Mutating an antibody Fv against a DUF6980 protein

The target was a DUF6980 domain-containing protein from Alphaproteobacteria: MTYHPKTRQFGIPVLDGGGSFIAIRHDPWSGRPLPADLRDRYFAEIEALGLDAAEDDLPEEFLSENWWLERGL

The starting Fv, numbered sequentially along each chain (H: heavy, L: light, with target residues unprefixed), was: VH: EVQLVESGAEVKKPGASVKVSCKASGYTFTDYPITWVRQAPGQGLEWMGWINPNSGRTNYAQRLQGRVTMTTDTSTSTAYMELRSLRSDDTAVYYCARNLTPPTPGYYDGKQPWGQGTLVTVSS VL: DIQMTQSPSSLSASVGDRVTITCRASQSVYKALNWYQQKPGKAPKLLISADNNLQSGVPSRFSGSGSGTDFTLTISSLQPDDFATYYCQQDFGTQWTFGQGTKLEIK

The two are predicted to dock like this:
């Protein structure tokens, strides 16, 4: 199982030599729900600042989990 | 059991300052920001700001910028909110609340704990 | 700041009624809209996060919907425990705001 803190994505790695993964919404061991995925929200917050995540320098909080942690998400 | 216990009610005069405490227990204090919200009698909720105890970073409501300071003491797992230059319209119940979601996935419980509220009365 | 306007400000309803409360943002907040319940003398309680995520222990008769600027909290069959004040709250960006509240009273 893999975890991507910046976008809060949980997954199971695909064994194909790339970085892809199968997204999950529940812990496969306990069966408990995981926190919601924030990938789309991440880009929406950046877009609302008038920034492009691929081309612009981002505020420091968007370089880690801080942008969602500090917003209480 | 996660608990946030706030300091007792206070009576202040205009121009004074107040510092409300919020003592946390039952979780790793530095993992979660603390948010402060107030509510004047008979009125709605007003967001005041948050503090991240791990980094010391804060974000304050624009209306309160310059009058509010939020701090933490990690050795006692306590968050503080100080409001200066008090006015009668600062009379309110002051709440602290912990974030819903931890940075580390193993601790997620789906709950947002709140303190019991601290009444601050500002009167001449 | 993004202003949040709730409608109605108050309403009376009977046990068993379907109740709808709306919240309008002055600009788009994506799906960054939460719903809180507050009873007299108590701290607020988070019911729904991020538009439609029902919180642990909240009855399934509560639901949220909407996106952008227009959001709705629905109680499908009102119970005695549901008489309270309800607040929407946006958390998009760095300046969070609450709606003014909707007081739900027994008819």
């Amino acid at each position: 199982m893999t975890y991507h803190p910046k976008t809060r994505q949980f997954g199971i790695p695909v064994l194909d030599g790339g970085g892809s993964f199968i997204a999950i919404r529940h812990d496969p061991w306990s069966g408990r729900p995981l926190p919601a995925d924030l990938r789309d929200r991440y880009f929406a917050e950046i877009e609302a600042l008038g920034l492009d995540a691929a081309e612009d320098d981002l505020p420091e909080e968007f370089l880690s989990e801080n942008w969602w942690l500090e917003r209480g998400l | 059991e996660v608990q946030l216990v706030e300091s007792g009610a206070e009576v202040k005069k205009p121009g004074a300052s107040v510092k409300v405490s919020c003592k946390a227990s039952g979780y790793t204090f530095t993992d979660y920001p603390i948010t402060w919200v107030r509510q004047a009698p008979g009125q709605g909720l007003e967001w005041m700001g948050w503090i991240n105890p791990n980094s010391g970073r804060t974000n304050y409501a624009q209306r309160l910028q310059g009058r509010v300071t939020m701090t933490t003491d990690t050795s006692t797992s306590t968050a503080y909110m100080e409001l200066r230059s008090l006015r009668s319209d600062d009379t309110a119940v002051y709440y602290c609340a912990r974030n819903l979601t931890p940075p580390t996935p193993g601790y997620y419980d789906g709950k947002q704990p709140w303190g019991q509220g601290t009444l601050v009365t500002v009167s001449s | 700041d993004i202003q949040m306007t709730q409608s109605p400000s108050s309403l009376s309803a009977s046990v068993g009624d379907r109740v709808t409360i709306t919240c309008r943002a002055s600009q788009s907040v994506y799906k960054a809209l939460n719903w809180y319940q507050q009873k007299p003398g108590k701290a607020p309680k988070l019911l729904i996060s991020a538009d439609n995520n029902l919180q642990s222990g909240v009855p399934s008769r509560f639901s949220g919907s909407g996106s952008g600027t227009d959001f709705t909290l629905t109680i499908s069959s009102l119970q005695p425990d549901d008489f309270a004040t309800y607040y929407c709250q946006q958390d998009f960006g760095t300046q969070w705001t609450f709606g003014q509240g909707t007081k739900l009273e027994i008819k």

All structures and binding outcomes here were estimated by computation, and none was measured.

Design 1. Asparagine in place of H:Thr101, tryptophan in place of H:Tyr108 and lysines in place of L:Tyr30 and L:Asp91 were predicted to weaken binding greatly against the starting Fv, the first incumbent. L:Asp91 had formed a salt bridge with the target's Arg41, so lysine plausibly turned attraction into repulsion. H:Tyr108 had rested on Leu34 and Pro35, where tryptophan would need more room. No reliable pose emerged to check either idea.

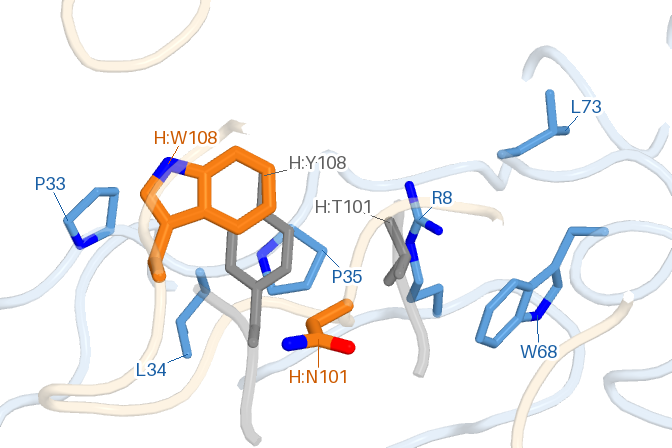
Asparagine at H:101 and tryptophan at H:108 near Arg8, Leu34 and Pro35, with old side chains gray, new ones orange and target residues blue. Only one of the repeated predictions is pictured each time, with dashes for its possible hydrogen bonds; the discussion ignores those that don't recur across predictions.

Design 2. Alanine in place of H:Pro33, aspartate in place of H:Tyr108, histidine in place of L:Phe92 and asparagine in place of L:Gly93 were expected to reduce affinity sharply. The new contacts were uncertain. L:Phe92 had covered Ala44, Glu45 and Ala48 on a target helix, and more polar residues there and at H:108 probably suited their largely nonpolar partners less well.

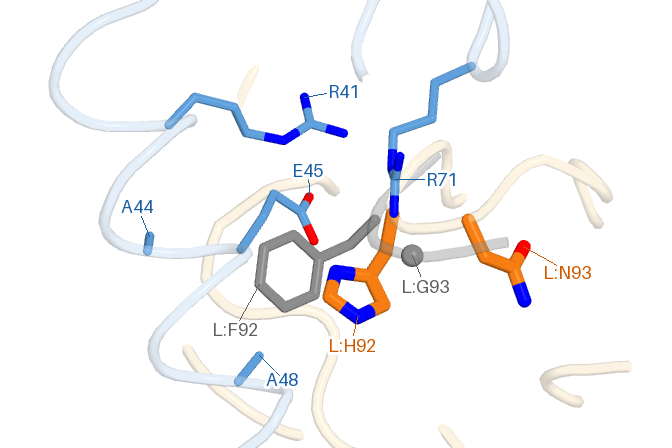
Histidine at L:92 and asparagine at L:93, with Ala44, Glu45, Ala48 and Arg71.

Design 3. With valine in place of H:Thr101, leucine in place of H:Tyr108, aspartate in place of L:Tyr30 and asparagine in place of L:Ala32, binding was predicted to weaken severely. Valine lacked the hydroxyl that threonine could offer for its hydrogen bond to the Leu73 backbone, and L:30 lost the ring that had met Ala44. Without a dependable pose, the cause remained open.

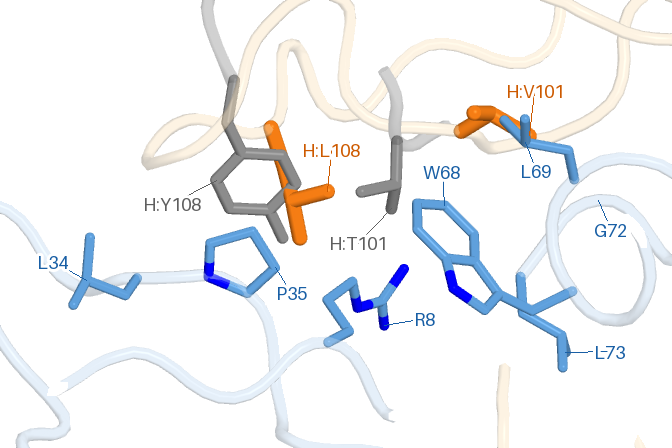
Valine at H:101 and leucine at H:108, with Arg8, Leu34, Pro35 and Leu73.

Design 4. Valine in place of H:Pro103, glutamate in place of H:Gly106, methionine in place of H:Tyr108 and isoleucine in place of L:Thr94 were expected to enhance affinity, and all four passed into the new incumbent. The pose shifted. H:Val103 reached Trp68 as well as Leu69, and L:Ile94 lay against Arg71, which threonine had only grazed. H:Met108 kept the contacts with Leu34 and Pro35 and added a hydrogen bond between its backbone and that of the target's Pro33, while H:Glu106 merely brushed Pro35.

Unmutated residues changed partners too: H:Pro102 met Pro35 and H:Tyr107 hydrogen-bonded to Asp27, although L:Gly93 lost its bond to Glu45. Flexible methionine may have helped the heavy chain's third binding loop, CDR-H3, settle against the target, but no mutation could be credited alone.

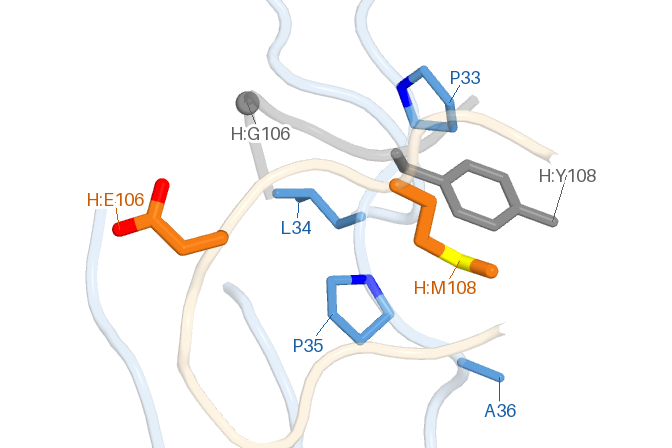
Methionine at H:108 and glutamate at H:106, with the target's Pro33, Leu34 and Pro35.

Design 5. Serine in place of H:Glu106, phenylalanine in place of H:Tyr107, aspartate in place of H:Met108 and arginine in place of L:Trp96 were predicted to weaken binding greatly relative to design 4. The complex could not be modelled with confidence. Aspartate put a charge where methionine had covered Leu34 and Pro35, and arginine replaced a ring that had sat on Gly72, either of which could have hurt.

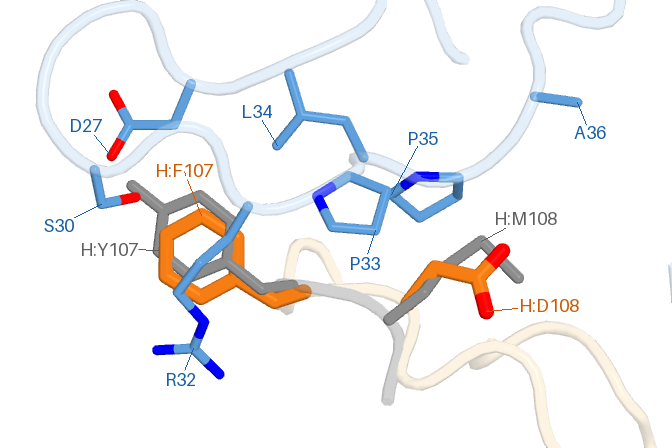
Phenylalanine at H:107 and aspartate at H:108, with Asp27, Arg32, Leu34 and Pro35.

Design 6. This design carried asparagine in place of H:Arg57, lysine in place of L:Tyr30 and proline in place of L:Asp91, and was expected to reduce affinity steeply. Its pose was unresolved. Proline could not keep the salt bridge to Arg41, and lysine brought positive charge where tyrosine had lain across Asp40, Arg41 and Ala44. As in design 1, the surroundings of Arg41 probably became less favorable.

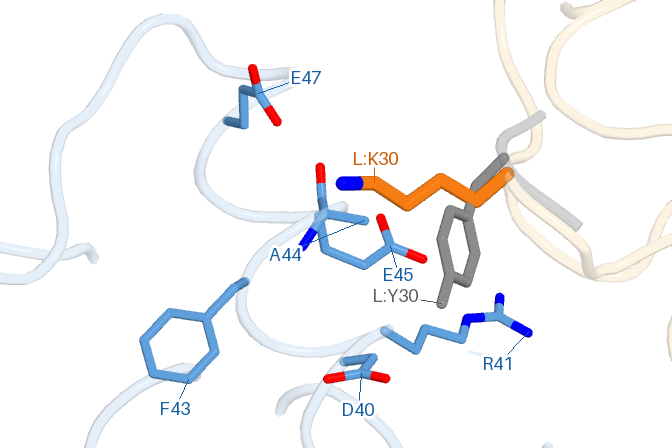
Lysine at L:30, with Asp40, Arg41 and Ala44.

Design 7. Lysine in place of H:Arg57, aspartate in place of H:Met108 and arginine in place of L:Trp96 were predicted to weaken binding greatly. H:Lys57 contacted Glu70, and L:Arg96 kept the hydrogen bond to the Arg71 backbone but left Gly72. H:Asp108 retained its backbone bond to Pro33 while losing Leu34 and Pro35. New hydrogen bonds elsewhere did not rescue the design, suggesting that the lost packing mattered more.

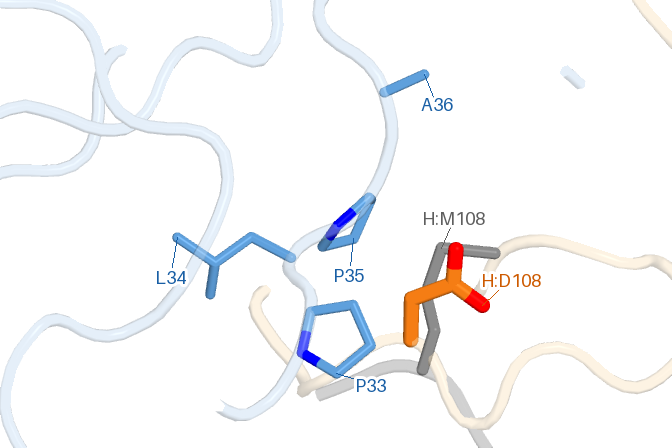
Aspartate at H:108, with the target's Pro33, Leu34 and Pro35.

Design 8. With lysine in place of H:Asn59, asparagine in place of H:Pro105 and aspartate in place of H:Met108, a large reduction in affinity was expected. H:Lys59 gained a salt bridge to Glu70, but H:Asn105 touched only Phe10, where proline had also met Tyr3. H:Asp108 again lost Leu34 and Pro35. An added charge pair apparently could not repay the loss of nonpolar contact.

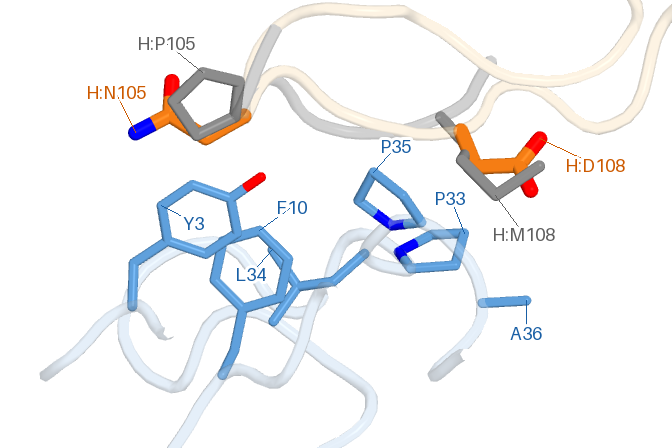
Aspartate at H:108 and asparagine at H:105, with Tyr3, Phe10, Leu34 and Pro35.

Design 9. Threonine in place of H:Val103, serine in place of H:Thr104 and isoleucine in place of L:Phe92 were predicted to weaken binding sharply. No trustworthy pose was found. Threonine introduced a hydroxyl where valine had met Trp68 and Leu69, and branched isoleucine may have covered Ala44 and Ala48 less well than a flat ring. H:Thr104 had scarcely reached Pro35.

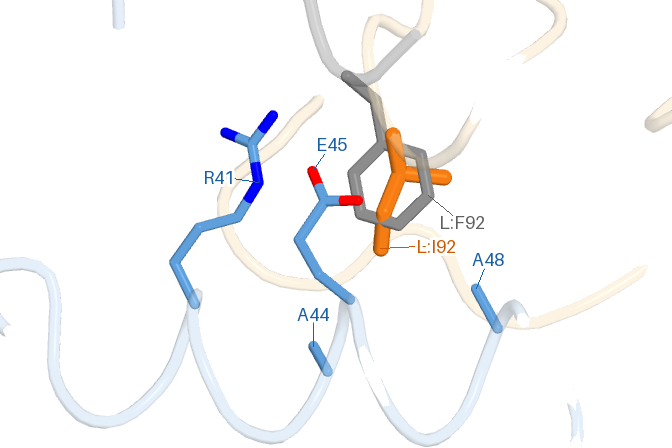
Isoleucine at L:92, with Arg41, Ala44, Glu45 and Ala48.

Design 10. Tyrosine in place of H:Thr101, aspartate in place of H:Tyr107 and threonine in place of L:Ile94 were expected to reduce affinity greatly. H:Tyr107 had lain against Asp27, Arg32 and Leu34, so aspartate removed a broad surface and risked repelling Asp27. Tyrosine may have crowded Pro35, and L:94 reverted to a residue that had hardly engaged Arg71. The new geometry was too uncertain to separate these effects.

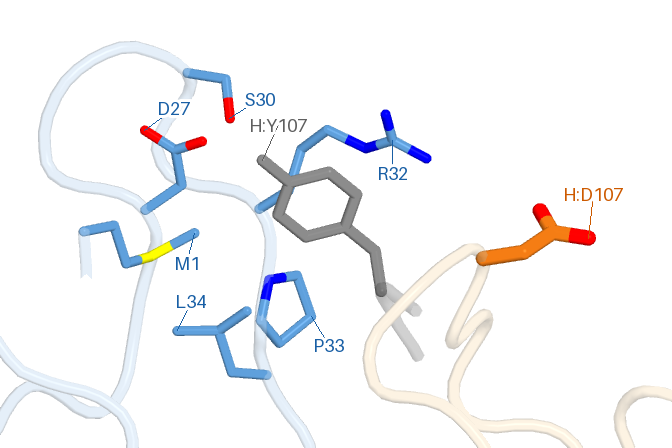
Aspartate at H:107, with Asp27, Arg32 and Leu34.

Design 11. The mutations were leucine in place of H:Thr101, tyrosine in place of H:Val103, methionine in place of H:Glu106 and arginine in place of H:Tyr107. Binding was predicted to weaken severely, and the Fv could not be placed reliably. Larger side chains may have overfilled the spaces beside Pro35 and Leu69, while H:107 again lost its ring.

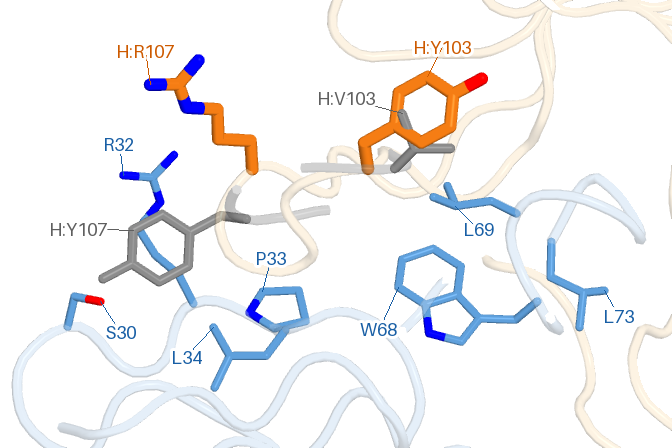
Arginine at H:107 and tyrosine at H:103, with Arg32, Leu34, Trp68 and Leu69.

Design 12. Arginine in place of H:Glu106, phenylalanine in place of H:Tyr107 and tyrosine in place of L:Ile94 were expected to leave affinity about unchanged, so design 4 remained the incumbent. H:Phe107 lost the hydrogen bond to Asp27 but still lay against Asp27, Arg32 and Leu34, and H:Arg106 stayed peripheral. This suggested that the ring at H:107 mattered more than its hydroxyl, although new hydrogen bonds from L:Tyr94 to Glu61 and Arg71 could have masked a cost.

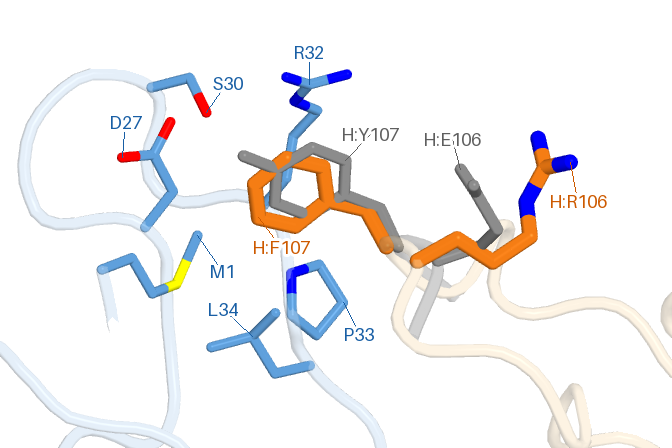
Phenylalanine at H:107 and arginine at H:106, with Asp27, Arg32 and Leu34.

Design 13. With asparagine in place of H:Pro33, tryptophan in place of L:Tyr30 and alanine in place of L:Gly93, binding was predicted to strengthen, and this design became the incumbent. L:Trp30 covered Asp40, Arg41 and Ala44 as tyrosine had, perhaps more fully with its larger ring system. H:Asn33 only grazed Gly72, L:Ala93 made no consistent contact, and H:Val103 lost Trp68. The contacts did not clearly explain the gain.

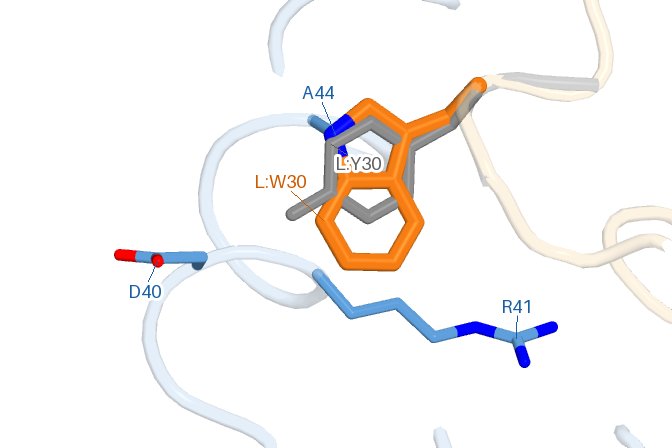
Tryptophan at L:30, with Asp40, Arg41 and Ala44.

Design 14. Leucine in place of H:Pro105, histidine in place of H:Tyr107, serine in place of L:Asp91 and glutamate in place of L:Ile94 were expected to reduce affinity sharply from design 13. Serine removed the charge that had paired with Arg41, and glutamate added an acid where isoleucine had touched Glu70 and Arg71. Both heavy-chain mutations may also have disturbed packing, but no credible pose showed how.

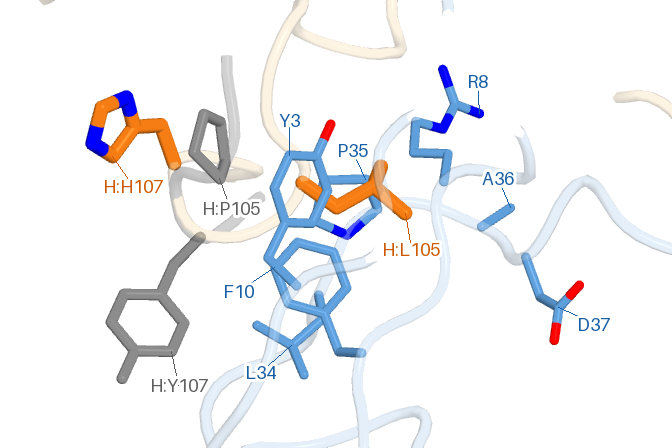
Histidine at H:107 and leucine at H:105, with Tyr3, Phe10 and Leu34.

Design 15. Asparagine in place of H:Thr104, aspartate in place of H:Tyr107, glutamate in place of H:Met108 and tyrosine in place of L:Trp30 were predicted to weaken binding greatly. The new contacts were unresolved. Tyrosine at L:30 had served in earlier incumbents, so suspicion fell mainly on the adjacent acids, which replaced side chains that had covered hydrophobic Leu34.

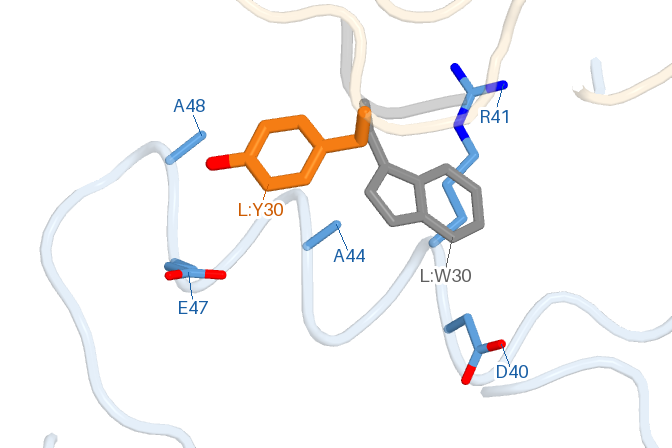
Tyrosine at L:30, with Asp40, Arg41 and Ala44.

Design 16. With tyrosine in place of H:Trp50, tryptophan in place of H:Pro105 and glutamates in place of L:Ala32 and L:Asp91, affinity was expected to be much reduced. H:Trp50 had spanned Leu69 through Gly72, and compact H:Pro105 had fitted against Tyr3 and Phe10. Glutamate preserved the charge at L:91 but lengthened its reach. A poorer fit was plausible, though no firm pose supported it.

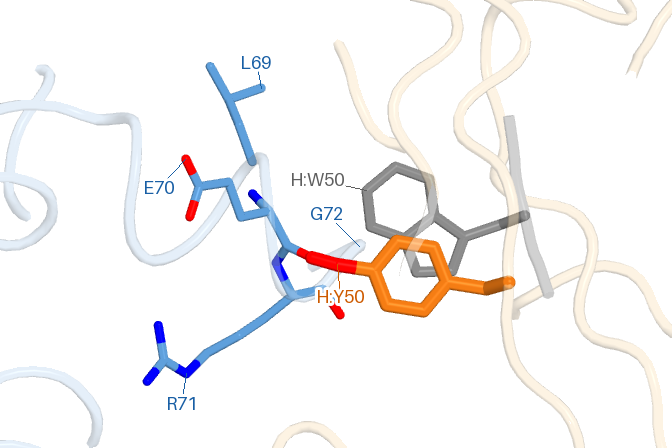
Tyrosine at H:50, with Leu69, Glu70, Arg71 and Gly72.

Design 17. Isoleucine in place of H:Thr101, aspartate in place of H:Tyr107 and phenylalanine in place of L:Trp30 were predicted to weaken binding severely. The pose was again uncertain. Aspartate near Asp27 was a suspect shared with designs 10 and 15, though extra bulk beside Pro35 or a smaller ring over Arg41 could have contributed.

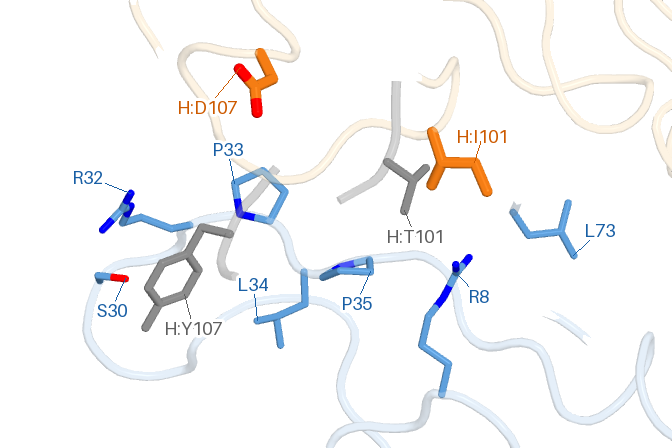
Aspartate at H:107 and isoleucine at H:101, with Arg32, Leu34, Pro35 and Leu73.

The best overall was design 13: VH: EVQLVESGAEVKKPGASVKVSCKASGYTFTDYNITWVRQAPGQGLEWMGWINPNSGRTNYAQRLQGRVTMTTDTSTSTAYMELRSLRSDDTAVYYCARNLTPVTPEYMDGKQPWGQGTLVTVSS VL: DIQMTQSPSSLSASVGDRVTITCRASQSVWKALNWYQQKPGKAPKLLISADNNLQSGVPSRFSGSGSGTDFTLTISSLQPDDFATYYCQQDFAIQWTFGQGTKLEIK

It combined H:Val103, H:Glu106, H:Met108 and L:Ile94 from design 4 with H:Asn33, L:Trp30 and L:Ala93. Together these were predicted to strengthen binding greatly over the start, through an interface modelled with moderate confidence.

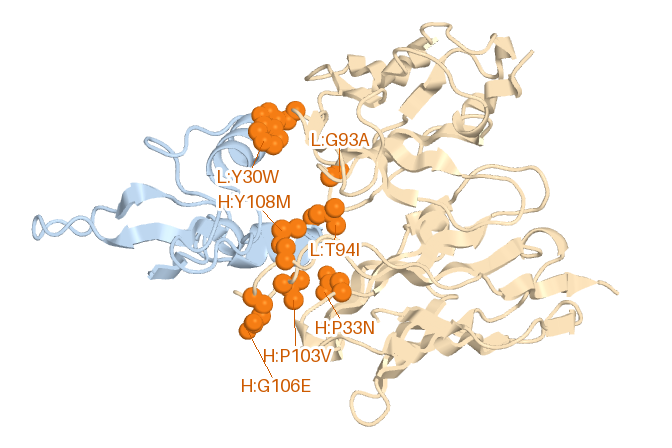
The whole final complex, with the target pale blue, the binder pale orange and side chains that differ from the start as orange spheres.

Because mutations always came in groups, the preferences at single positions remained inferences. In the heavy chain, the predictions favored tyrosine or phenylalanine at H:107 against Asp27, Arg32 and Leu34, methionine at H:108 over Leu34 and Pro35, proline at H:105 against Tyr3 and Phe10, and threonine at H:101. Along the helix bearing Arg41, they favored aspartate at L:91 for the salt bridge, flanked by aromatic rings at L:30 and L:92. Tryptophans at H:50 and L:96, with isoleucine or tyrosine at L:94, covered the stretch from Leu69 to Gly72, where H:Arg57 paired with Glu70.

The predictions disfavored designs that put acids at H:107 or H:108, or replaced L:Asp91, L:Phe92, H:Thr101 or H:Pro105. Either charge appeared tolerable at peripheral H:106. Above all, they favored well-fitted nonpolar and aromatic contacts with the Arg41 salt bridge intact, and did not reward trading that packing for extra polar bonds.